Researcher: The binder covers a mostly helical surface of an Rrf2 family transcriptional regulator from unclassified Candidatus Bipolaricaulota, where arginines and glutamines sit beside small alanines.

The target sequence, possibly one domain of the protein: MWITRESGLGLLALVVLAREGRASAERIAEEYGLSAPFLRQIMGQARRAGLVESRPGRGGGYTLTRSAKEISVAQALEAFGGKPTSVACLAGVDCPLAEDCPTRPLWEWLEERIAKWLSELSLEDLAENRL

The starting antibody Fv: VH: EVQLVQSGAEVKKPGASVKVSCKASGYTFTDDWMYWVRQAPGQGLEWIGEIDPEDGSTNFNEKFKSRATLTVDTSTSTAYLELSSLRSEDTAVYYCARGDDFYYWGQGTLVTVSS VL: DIQMTQSPSSLSASVGDRVTITCKASQNVYDVVAWFQQKPGKAPKGLIRSASTLQSGVPSRFSGSGSGTDFTLTISSLQPEDFATYYCQQSFGNVITFGQGTKVEIK

Modeller: Nothing here is measured in a lab; structures and outcomes are all computed. Numbering is sequential along each chain. Antibody residues carry VH or VL, and the rest are the target's. Each design is compared with the template, the best design so far.

Researcher: VL Tyr30, in CDR-L1, packs against Gln75 and hydrogen-bonds to Glu78. What is the expected outcome of VL Y30G?

Modeller: Binding is likely much impaired, and no reliable complex emerges. Glycine has neither ring nor hydroxyl, so it presumably gives up both interactions.

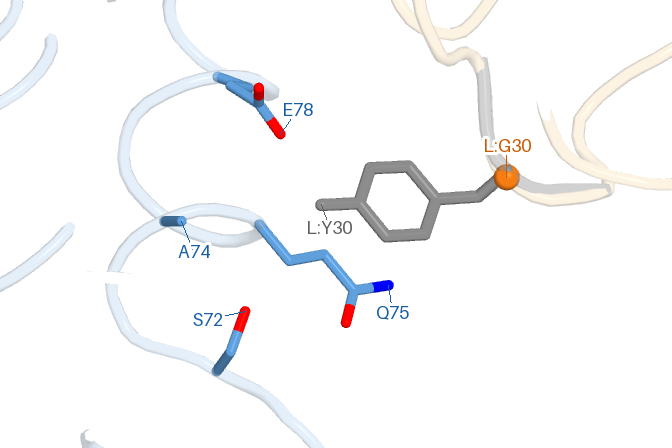
VL Y30G laid onto the template's pose near Gln75 and Glu78, with the old side chain gray, the new one orange and target residues blue. Throughout, dashed lines are the polar contacts of just the one model drawn; the text follows the consensus of the predictions, so the two can differ.

Researcher: VH Ser57, in CDR-H2, only grazes Pro37, Arg40 and Gln41. Does VH S57T improve binding?

Modeller: Yes, in the prediction, and this becomes the template. VH Thr57 packs against Arg40 and Gln41, its extra methyl probably filling a small gap. VH Tyr35 gains a hydrogen bond to Arg47 and the VH Thr58 backbone gains one to Gln41, though VH Asn59 slips off Gln41.

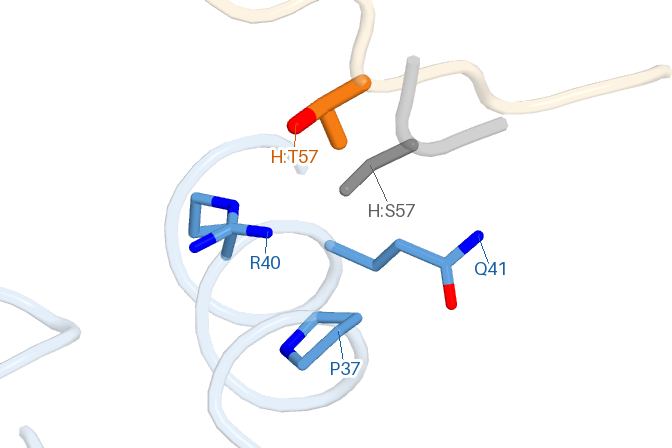
VH S57T beside Pro37, Arg40 and Gln41.

Researcher: VL Phe92, in CDR-L3, rests on Ala49, Gln75, Glu78 and Ala79. Would VL F92V lose grip?

Modeller: Yes, its predicted grip loosens sharply, with no trustworthy pose. Small alanines leave room for a broad side chain, and valine is probably too short to cover them.

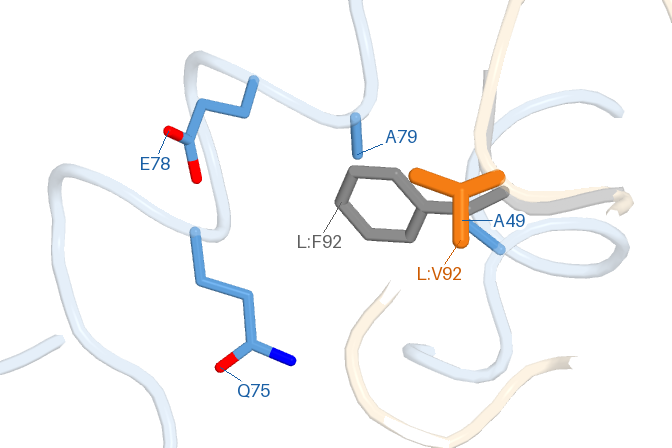
VL F92V laid onto the template's pose near Ala49, Gln75, Glu78 and Ala79.

Researcher: VL Asn94, in the same loop, hydrogen-bonds to Arg48 through its backbone. Is VL N94P worse than the template?

Modeller: No, it is predicted to be far better and is carried forward. VL Pro94 keeps the backbone bond and adds packing against Phe80 and Gly81. Its ring likely suits that nonpolar spot and may also steady the loop.

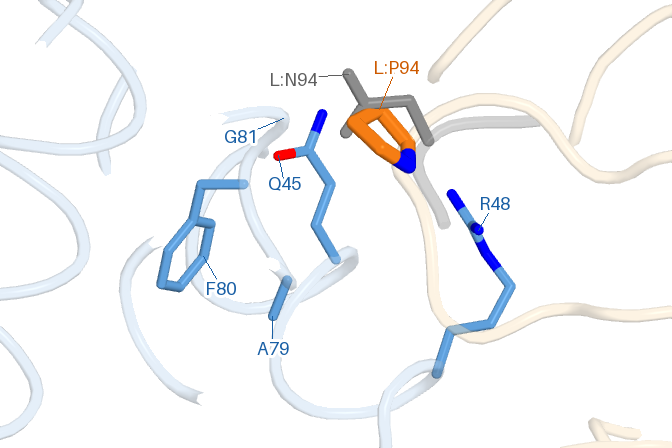
VL N94P with Arg48, Phe80 and Gly81.

Researcher: VL Phe92 still covers Ala49, Gln75, Glu78 and Ala79. Is binding lost with VL F92L?

Modeller: Yes, predicted binding declines steeply, and the antibody finds no dependable placement. Leucine is larger than valine and also hydrophobic, so the patch seems to need the reach and flat face of phenylalanine.

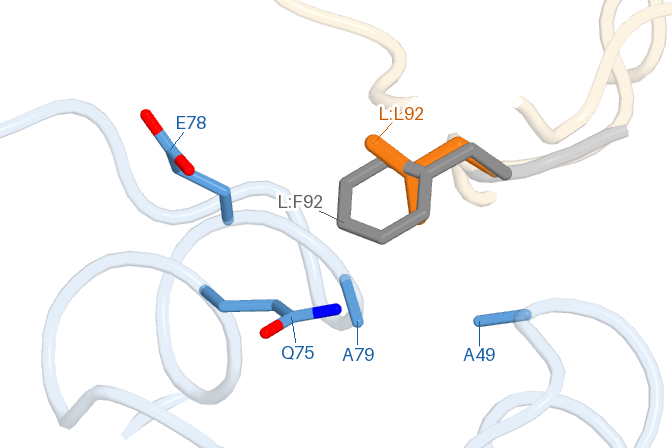
VL F92L laid onto the template's pose near Ala49, Gln75, Glu78 and Ala79.

Researcher: VH Asp100, in CDR-H3, forms a salt bridge with Arg47. Does VH D100E weaken the hold?

Modeller: No, the modelled hold is about the same, and the template stays. VH Glu100 keeps the bridge, while VL Ser91 stops packing on Arg48. The flexible arginine can apparently meet an acid of either length.

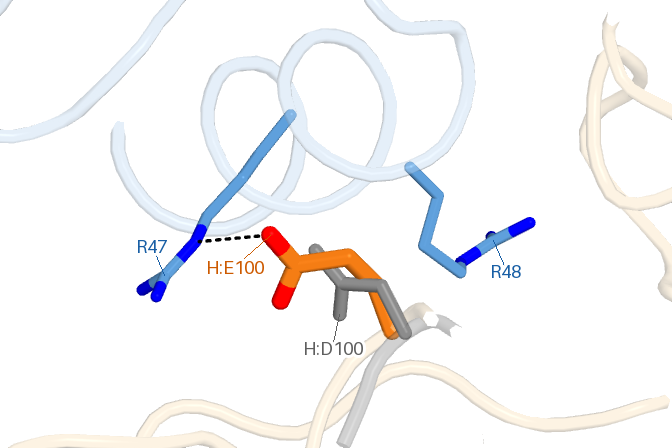
VH D100E near Arg47 and Arg48.

Researcher: VH Glu50, in CDR-H2, packs against Arg48 and forms a salt bridge with it. What do you expect from VH E50L?

Modeller: Binding is likely far weaker. VH Leu50 still touches Arg48 but cannot pair with its charge, and VL Ser91 and VL Ile96 lose contacts with that arginine. Gains elsewhere, including a bridge from VH Asp32 to Arg47, do not compensate. An arginine this enclosed probably needs a countercharge.

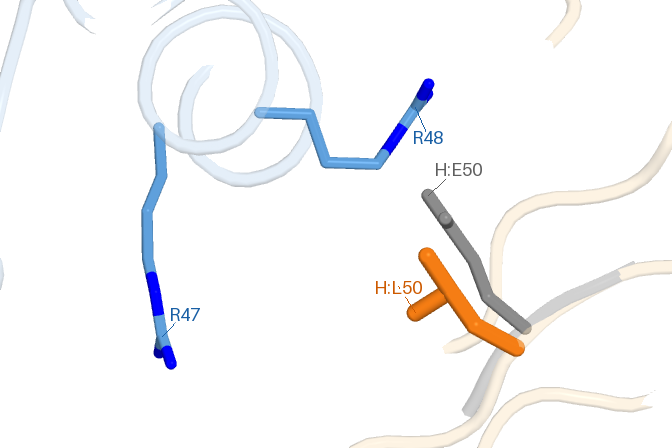
VH E50L near Arg47 and Arg48.

Researcher: Back to VL Tyr30, against Gln75 and Glu78. Does VL Y30P improve binding?

Modeller: No, it makes predicted binding much worse, leaving no credible pose. Like glycine, proline lacks the tyrosine's reach and hydroxyl, which may be enough to explain both results.

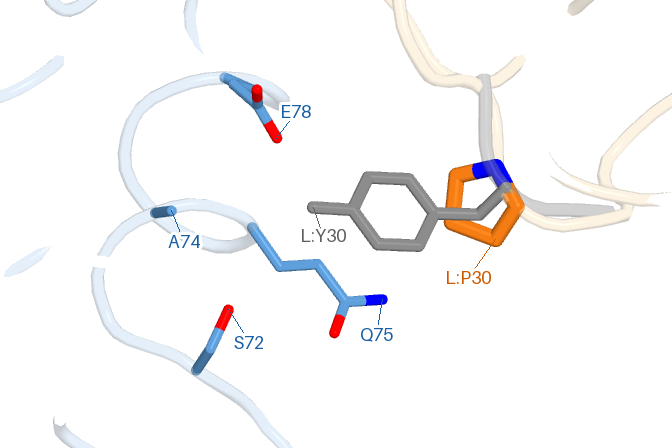
VL Y30P laid onto the template's pose near Gln75 and Glu78.

Researcher: Take VL Y30S with VL V32Q. The tyrosine meets Gln75 and Glu78, while the valine, also in CDR-L1, now just brushes Arg48 and Ala49. Would this design lose grip?

Modeller: Yes, its computed grip loosens greatly, and its placement is uncertain. Serine has a hydroxyl but is probably too short to stand in for tyrosine. The glutamine's share cannot be separated out.

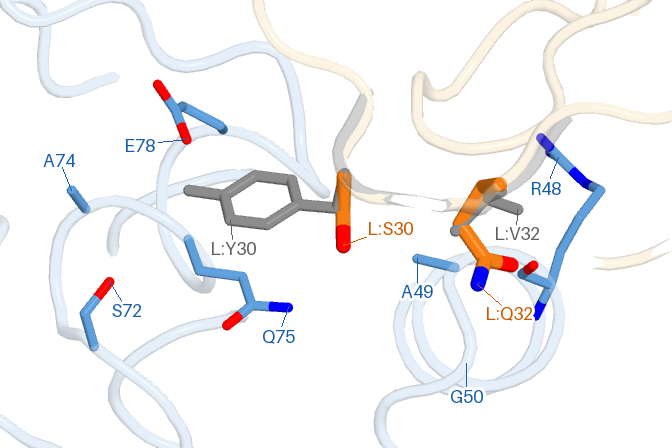
VL Y30S and VL V32Q laid onto the template's pose near Arg48, Ala49, Gln75 and Glu78.

Researcher: VH Asp55, in CDR-H2, has a salt bridge to Arg40, and VL Phe92 covers the Ala49 and Ala79 patch. Is VH D55E with VL F92N worse than the template?

Modeller: Yes, it is predicted to be far worse, without a convincing complex. Losing the ring could suffice, given the valine and leucine results, so this says little about VH D55E alone.

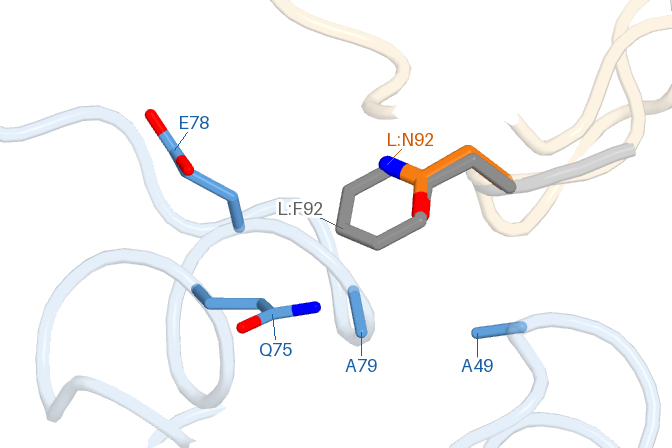
VL F92N laid onto the template's pose near Ala49, Gln75, Glu78 and Ala79.

Researcher: In the current template VH Asn59, in CDR-H2, touches Gln41, and VL Ile96, in CDR-L3, packs against Arg48. Is binding lost with VH N59L plus VL I96V?

Modeller: No, predicted binding improves, and both mutations enter the template. VH Leu59 lies across Gln41, Gly44 and Gln45, VL Val96 stays on Arg48, and VH Glu50 gains a bridge to Arg47. Leucine plausibly fits the space glycine leaves on the helix, but neither mutation can take sole credit.

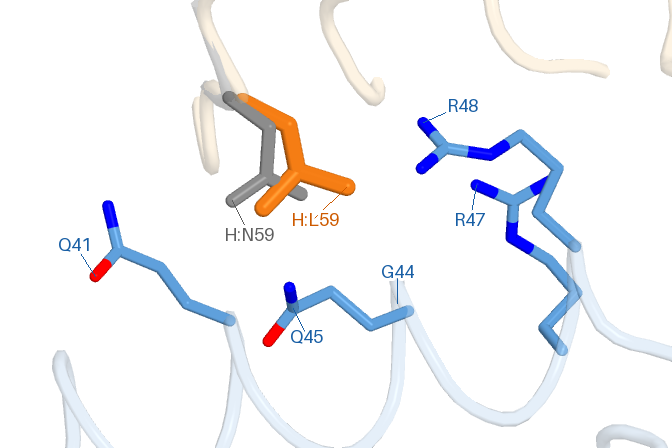
VH N59L with Gln41, Gly44 and Gln45.

Researcher: With VH Leu59 lying on Gln41, Gly44 and Gln45, does VH L59D reduce the hold?

Modeller: Yes, the modelled hold is greatly reduced. VH Asp59 hydrogen-bonds to both glutamines and forms a bridge with Arg48, but the leucine's packing is gone. VH Tyr35 also loses its contacts with Arg47 and Arg48, and VH Glu50 its bridge to Arg47. The new polar bonds apparently do not repay those losses.

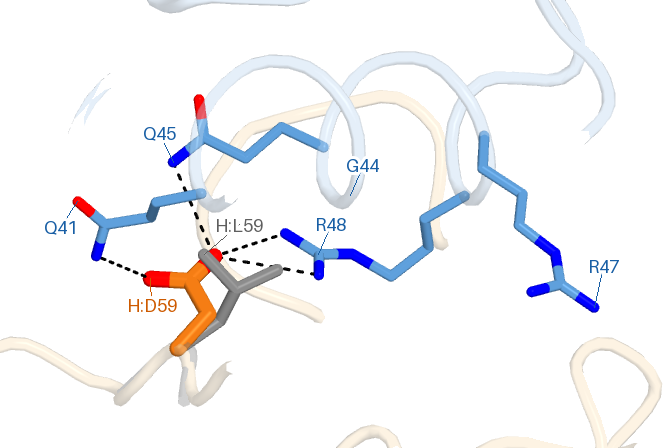
VH L59D with Gln41, Gln45 and Arg48.

Researcher: VH Thr57 packs against Arg40 and Gln41, and VL Phe92 against Ala49, Gln75, Glu78 and Ala79. What is expected of VH T57L with VL F92Y?

Modeller: Binding is likely much impaired. VH Leu57 touches the same residues, and VL Tyr92 keeps most of the packing while hydrogen-bonding to the backbone of Gln75 and Ala79. However, the VH Thr58 bond to Gln41 goes, as does packing of VH Tyr35 on Arg48 and VL Tyr30 on Glu78. Added bulk may displace neighbours, though either mutation could be responsible.

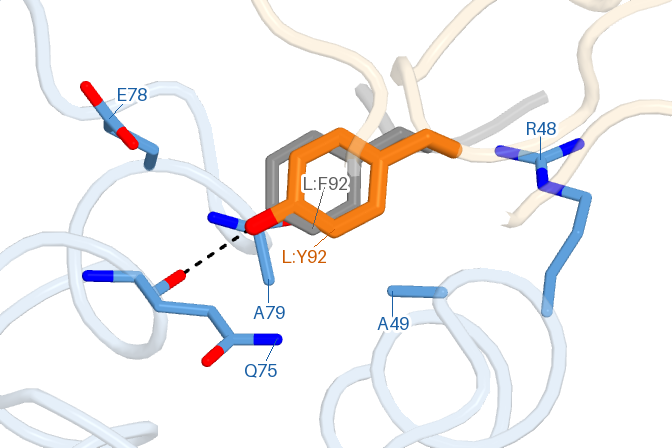
VL F92Y with Ala49, Gln75, Glu78 and Ala79.

Researcher: VH Tyr35, in CDR-H1, hydrogen-bonds to Arg47 and packs on Arg48. VL Tyr30 rests on Gln75 and Glu78, bonding to the latter. Does VH Y35N with VL Y30K improve binding?

Modeller: No, predicted binding is far worse, and no pose is reliable. Lysine could in principle pair with Glu78, but two aromatic contacts are removed together, and their effects cannot be told apart.

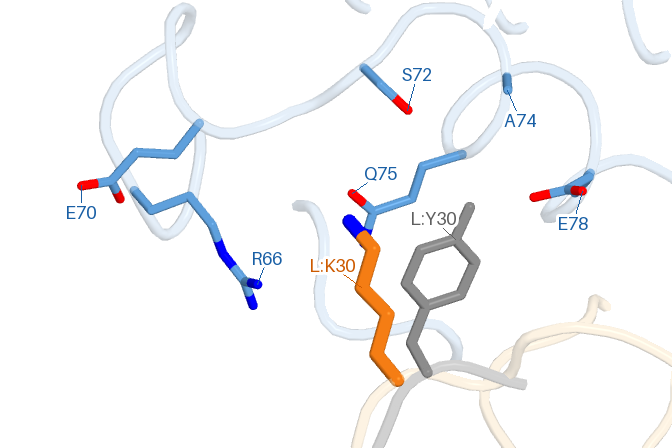
VL Y30K laid onto the template's pose near Gln75 and Glu78.

Researcher: Again at VH Leu59, across Gln41, Gly44 and Gln45: would VH L59Y lose grip?

Modeller: Yes, its predicted grip loosens. VH Tyr59 packs only against Gln45, and VH Glu50 loses its bridge to Arg47. The rigid ring probably fits this stretch of helix less well than leucine.

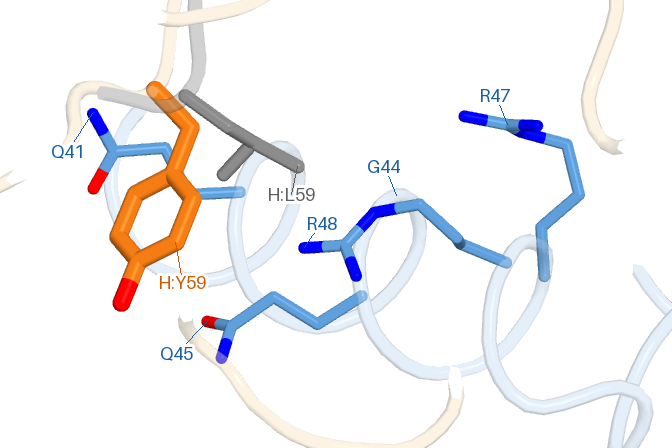
VH L59Y near Gln41, Gly44 and Gln45.

Researcher: And replacing that leucine, with the same contacts, by phenylalanine? Is VH L59F worse than the template?

Modeller: Yes, far worse in the prediction. VH Phe59 keeps the leucine's partners and adds Arg48, and gains elsewhere include a bridge from VL Asp31 to Arg66. Yet VH Tyr35 and VL Ser91 lose contacts with Arg48, and VH Thr57 leaves Gln41. The ring may crowd its neighbours, but the contacts do not explain why it fares worse than tyrosine.

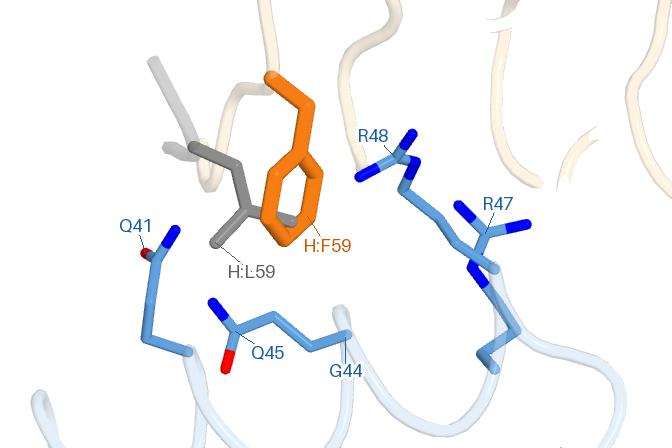
VH L59F with Gln41, Gly44, Gln45 and Arg48.

Researcher: Which design is best overall?

Modeller: The one carrying VH S57T, VH N59L, VL N94P and VL I96V. It is predicted to bind far better than the start, with a confidently modelled interface.

Its sequences are: VH: EVQLVQSGAEVKKPGASVKVSCKASGYTFTDDWMYWVRQAPGQGLEWIGEIDPEDGTTLFNEKFKSRATLTVDTSTSTAYLELSSLRSEDTAVYYCARGDDFYYWGQGTLVTVSS VL: DIQMTQSPSSLSASVGDRVTITCKASQNVYDVVAWFQQKPGKAPKGLIRSASTLQSGVPSRFSGSGSGTDFTLTISSLQPEDFATYYCQQSFGPVVTFGQGTKVEIK

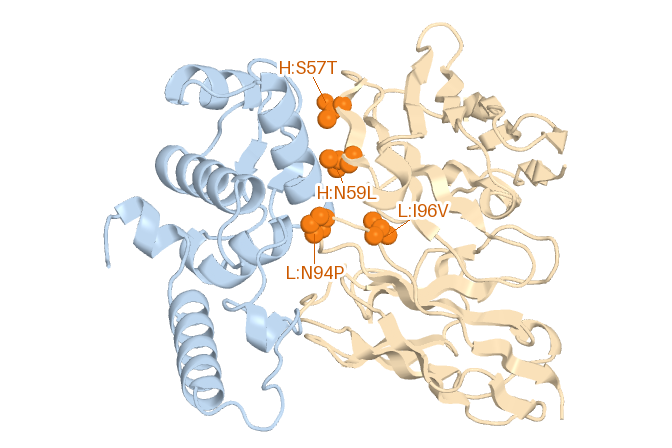
The whole final complex, with the target pale blue, the binder pale orange and side chains that differ from the start as orange spheres.

Researcher: So what does this target want from a binder?

Modeller: The predictions favor acids facing its arginines: glutamate at VH 50 for Arg48 and Arg47, and either acid at VH 100 for Arg47. VH Asp55 pairs with Arg40, while VH Trp33, VH Tyr35, VL Val96 and the CDR-L3 backbone surround Arg47 and Arg48, though their individual importance is untested.

They favor aromatics over the helix bearing Gln75, Glu78 and Ala79, namely VL Tyr30 and VL Phe92, with VL Pro94 against Phe80 and Gly81. Along Arg40 to Gln45, they favor modest packing side chains, VH Thr57 and VH Leu59.

They argue against shrinking either VL aromatic, putting a hydrophobe in place of VH Glu50, or placing aspartate or an aromatic ring at VH 59, where even new contacts come at the expense of those around Arg47 and Arg48.